# Tuning a nanobody against a putative pre-16S rRNA nuclease

The target was a bacterial protein annotated as a putative pre-16S rRNA nuclease. The site combined a largely hydrophobic helical surface, bordered by charged residues, with a neighbouring loop and strand.

Target sequence: MGILAIDFGLKRIGIAGSDDLGIASHPVKLLFNDSKEEYFDDILSIIGEREPDLILVGLPIKDDGRLKIQTDIENFAKKLMKLTSIKVTYWNENFTSKEADEILIKMNVSRKKRKSFQDMLAACLIIDSYLRSQK

Starting nanobody: QVQLQESGGGLVQAGGSLRLSCAASGSISRRSWMGWYRQAPGKEREFVAAISHNRITLYADSVKGRFTISRDNAKNTVYLQMNSLKPEDTAVYYCAVINIGPDEPNYWGQGTQVTVSS

All structures and binding outcomes here were computed, and none was measured. Residues are numbered sequentially along each chain, without an antibody numbering scheme.

In the starting model, the nanobody's W33, A50, L58 and I98 gathered around target M107. CDR2 reached target C124 and D128, while CDR3 hydrogen-bonded to target K106. This served as the first working design.

## N54G, R55E and N106S

Together, these mutations were predicted to disfavor complex formation. Binder N54 had hydrogen-bonded to target D128, and binder N106 to the backbone of target K106. Glycine and serine kept neither bond. The new E55 settled against target A24, but that apparently did not cover the losses.

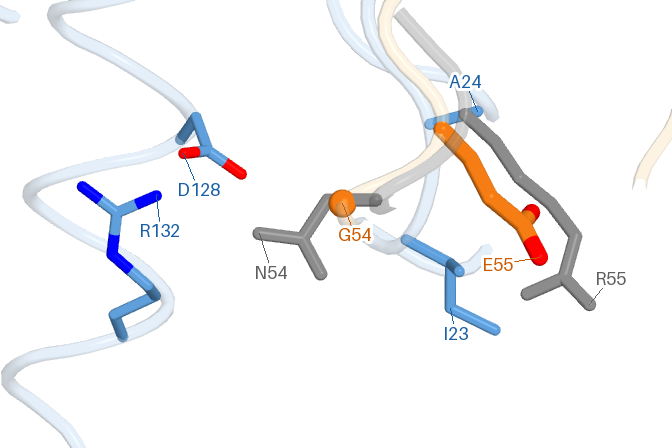
N54G and R55E near target I23, A24, D128 and R132, with old side chains in gray, new ones in orange and target residues in blue. These views use one predicted model apiece and draw its polar contacts as dashes; the discussion ignores those that don't recur across predictions.

## N54R and I98L

With this pair introduced, the model gave looser binding. Binder R54 replaced the hydrogen bond to target D128 with a salt bridge, but sat near target R132 and K135, where repulsion may have offset it. In CDR3, L98 kept target M107 and lost K106. Elsewhere, binder G101 gained a backbone hydrogen bond to that lysine, and framework F47 left target F117.

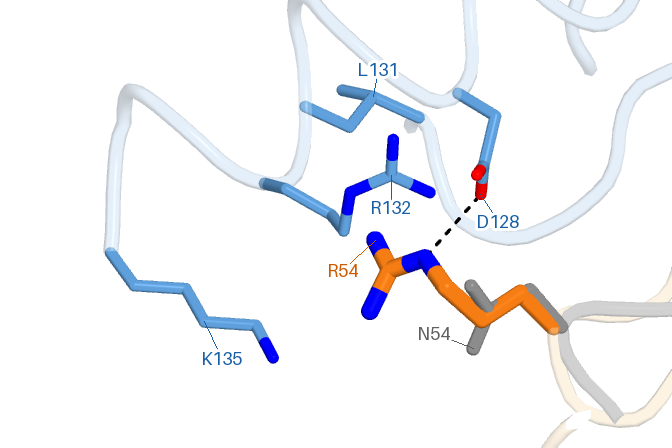
N54R beside target D128, L131, R132 and K135.

## R55G, I98L and I100L

On this prediction, these mutations would make binding much weaker. Binder I98 had rested on target K106 and M107, and I100 on target I103, while R55 had made only glancing contacts. The variant could not be placed reliably, so its contacts were unknown. The helical surface may prefer isoleucine's branching, though glycine could also have loosened CDR2.

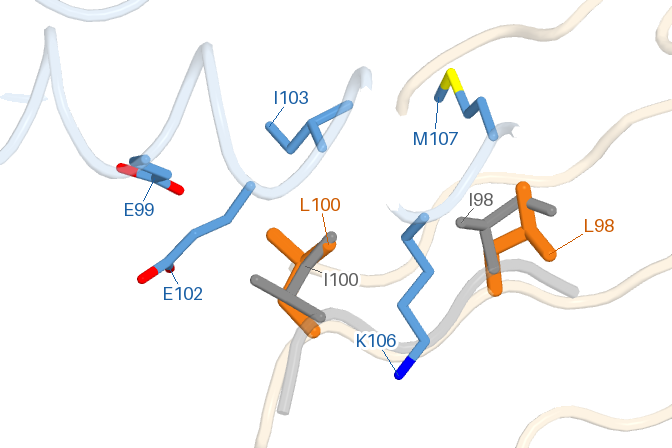
I100L and I98L with target E99, E102, I103, K106 and M107.

## I56Y, Y59M and G101Y

Relative to the working design, this variant was expected to bind far worse, and no convincing complex emerged. Binder I56 had fitted against target C124 and D128, whereas Y59 and G101 had only grazed the target. Crowding by tyrosine at position 56 was a plausible cause, although that mutation was never tested alone.

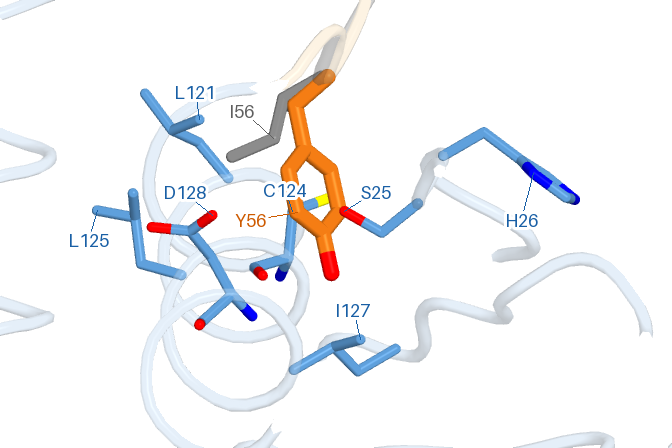
I56Y laid onto the earlier design's pose, among target S25, H26, L121, C124, L125, I127 and D128.

## N54L, R55N and L58Y

This combination was computed to disfavor complex formation strongly, leaving the binding geometry uncertain. Leucine at binder position 54 could not reproduce asparagine's hydrogen bond to target D128. Binder L58 had nestled among target P27, M107 and L121, a nonpolar setting that may have had little room for a larger ring bearing a hydroxyl.

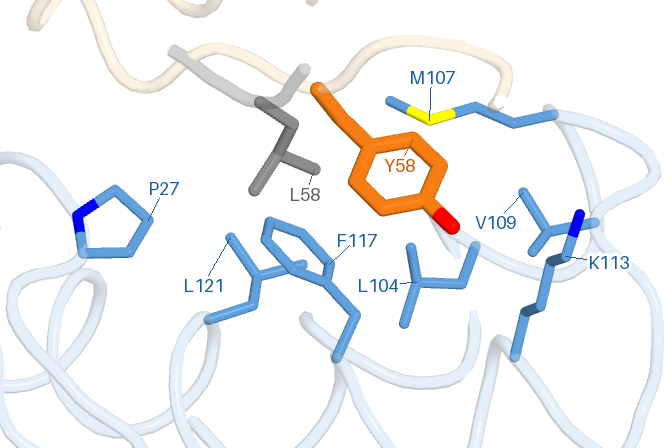
L58Y amid target P27, L104, M107, V109, K113, F117 and L121.

## Y59F and N99I

Introducing these two left predicted binding about steady, and they were not adopted. Binder position 59 brushed target F117 with or without its hydroxyl. Binder I99 lost the backbone hydrogen bond that N99 had made to target K106, while binder N106 switched from that lysine's backbone to its side chain. The network seemed to tolerate some rearrangement.

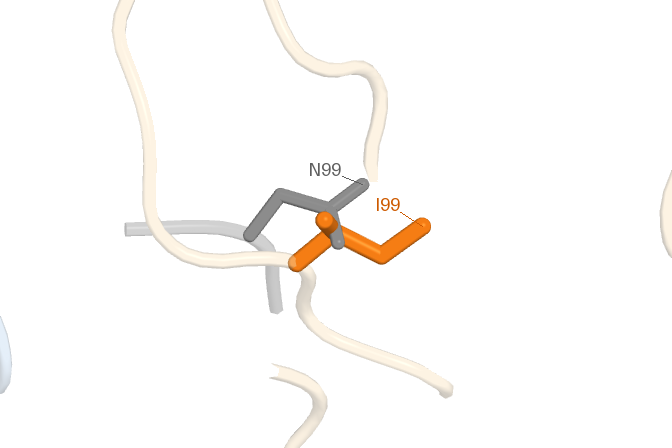
N99I, with no target residue close enough to be drawn.

## R31K and G101K

By the model's estimate, the two lysines would make binding essentially no different. Binder position 31 had no persistent target contact with either residue, and position 101 only skimmed target K106 before and after. Neither lysine found a partner, and the starting sequence remained the working design.

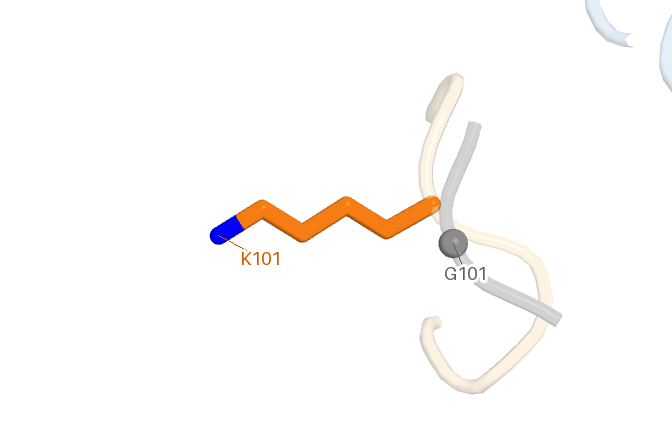
G101K, with no target residue within drawing range.

## N54G, R55L and D103N

Against the working design, this variant was predicted to bind better. Binder L55 packed against target A24, which arginine had only grazed. Binder G54 gave up the hydrogen bond to target D128, and position 103 stayed out of steady contact.

N54G had also appeared in the unfavorable variant with R55E and N106S, so its companions evidently mattered. Leucine should suit an alanine methyl group better than glutamate does, but keeping binder N106 or removing the charge at 103 could also have contributed. All three mutations were carried forward.

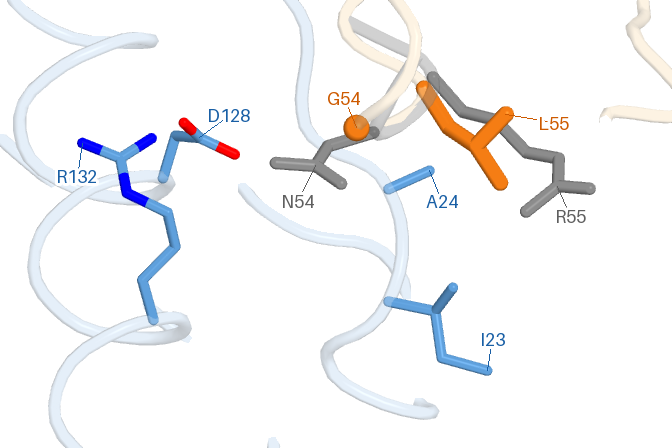
N54G and R55L near target I23, A24, D128 and R132.

## L55M, I56G and N106R

In the calculation, these mutations heavily disfavored complex formation, and no dependable arrangement was found. All three replaced binder residues had been engaged: L55 with target A24, I56 with target C124 and D128, and N106 with the backbone of target K106. Removing the isoleucine side chain probably left a gap, though the individual costs could not be separated.

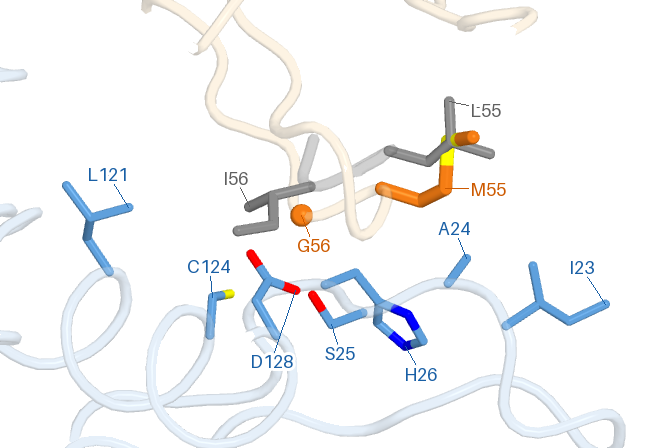
I56G and L55M with target I23, A24, S25, H26, L121, C124 and D128.

## N99D and I100R

With these charges introduced into CDR3, predicted binding became far looser. Binder N99 had made a backbone hydrogen bond to target K106, and I100 had covered target I103. The new model was too uncertain to read contacts from, but arginine would seem a poor match for a hydrophobic spot next to a lysine.

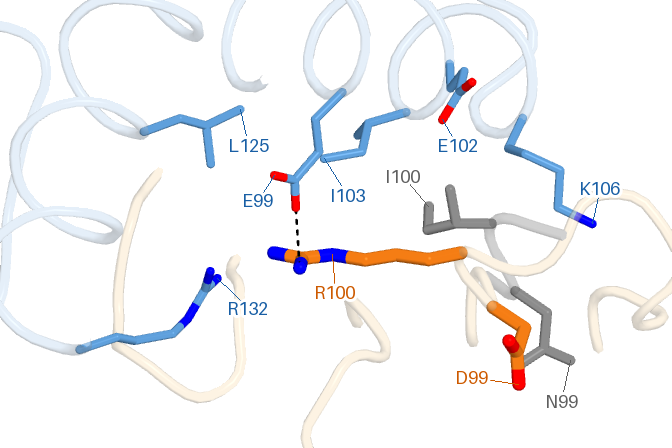
I100R and N99D with target E99, E102, I103, K106, L125 and R132.

## R30S and E104L

On this prediction, the pair would make binding stronger. Binder position 30 had no lasting target contact before or after, and L104 kept the backbone hydrogen bond that E104 had made to target K106. The one new contact lay elsewhere, between framework F47 and target V109. The local contacts therefore did not explain the gain or assign it to either mutation. Both entered the working design.

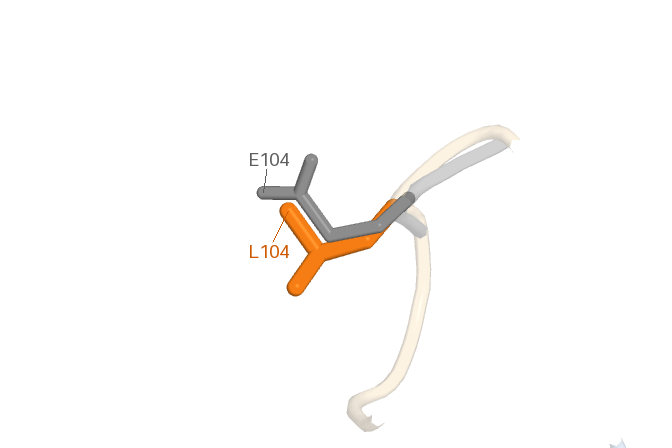
E104L, with no target residue near enough to appear.

## T57Y

Compared with the working design, T57Y was expected to bind better. Binder T57 had been joined to target S25 by a hydrogen bond between their backbones. Tyrosine preserved it, packed along target A24, S25 and H26, and added a hydrogen bond to H26. Here the gain belonged to a single mutation, presumably because the ring covered surface that threonine could not reach. It was carried forward.

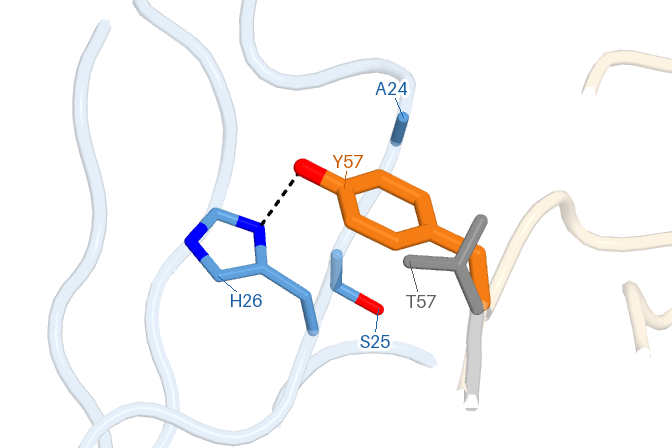
T57Y alongside target A24, S25 and H26.

## R31K, G54N and I56L

These mutations were predicted to disfavor complex formation sharply. Binder N54 recovered its hydrogen bond to target D128, and position 31 remained unengaged. Binder L56 kept target C124 but traded D128 for L121, and framework F47 picked up target F117.

Meanwhile, binder L55 and Y57 both lost the backbone hydrogen bonds they were by then making to target S25, and Y57 came off target A24. Disrupted pairing with the strand probably outweighed the restored bond.

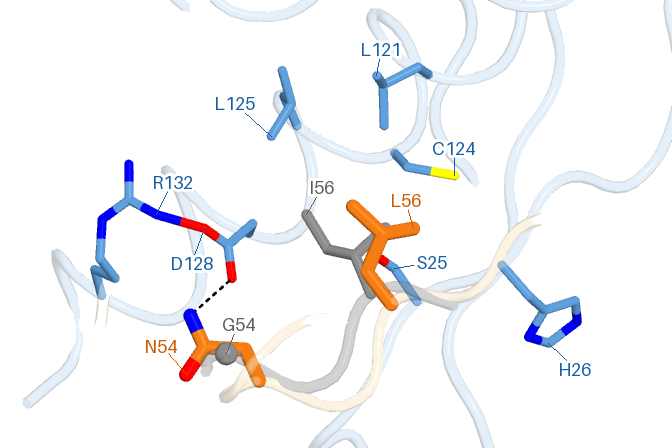
I56L and G54N with target S25, H26, L121, C124, L125, D128 and R132.

## I100P

Introducing proline gave much looser binding in the model. In the working design, binder I100 lay against both target I103 and K106, but proline reached only I103. Binder A50 also lost target M107. New contacts from binder I98 to target I103 and from the G101 backbone to target K106 did not compensate. Proline's shorter reach and constrained backbone may both have been costly.

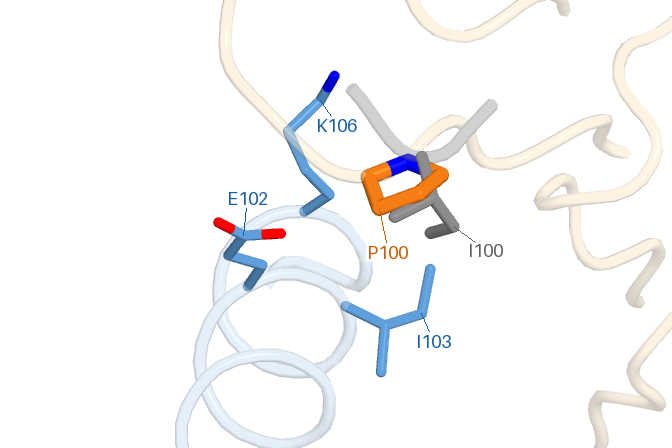
I100P beside target E102, I103 and K106.

## L55G and I100V

As computed, this pair would make binding far weaker. Binder V100, like proline, kept target I103 and lost K106. Binder G55 gave up its packing on target A24 and its backbone bond to S25, while neighbouring Y57 lost its hold on both residues. Trimming these side chains appeared to loosen both CDRs, with neither mutation isolated as the cause.

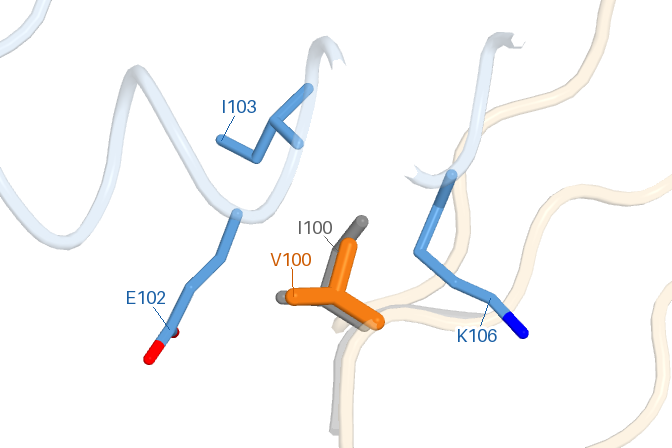
I100V beside target E102, I103 and K106.

## The final design: R30S, N54G, R55L, T57Y, D103N and E104L

The best design was the one completed by T57Y. It was predicted to bind far better than the starting nanobody, and its interface was modelled with confidence.

Final nanobody: QVQLQESGGGLVQAGGSLRLSCAASGSISSRSWMGWYRQAPGKEREFVAAISHGLIYLYADSVKGRFTISRDNAKNTVYLQMNSLKPEDTAVYYCAVINIGPNLPNYWGQGTQVTVSS

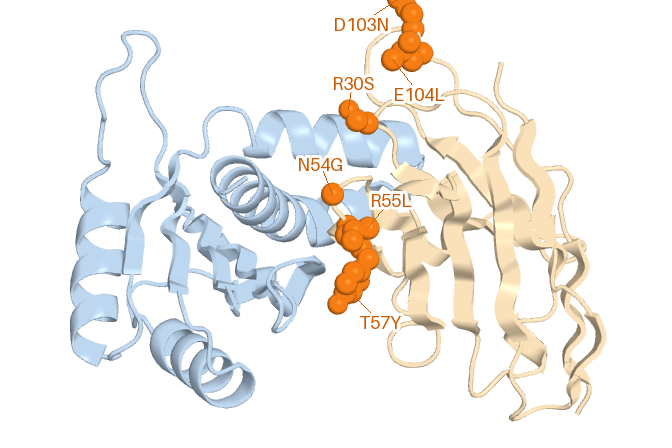
The whole final complex, with the target in pale blue, the binder in pale orange and side chains that differ from the start as orange spheres.

## What this target wants from a binder

The predictions favored a hydrophobic core around target M107, supplied by binder W33, A50, L58 and I98, with Y37 hydrogen-bonding to the methionine's backbone and F47 against target V109. They favored isoleucine at binder position 56, against target C124 and D128, and at 100, across target I103 and K106. That lysine was also held by binder N106 and the backbones of N99 and L104.

Along target A24, S25 and H26, the preferred binder had leucine at 55 and tyrosine at 57, combining side-chain packing with backbone pairing. The hydrogen bond from binder position 54 to target D128 could be spared.

The predictions argued against disturbing that pairing, placing glycine at binder position 55, or replacing I56 or I100. Variants that altered binder L58, I98 or N106 also fared worse. Most of this evidence came from combined mutations, but it suggested that side-chain shape mattered here as well as hydrophobicity.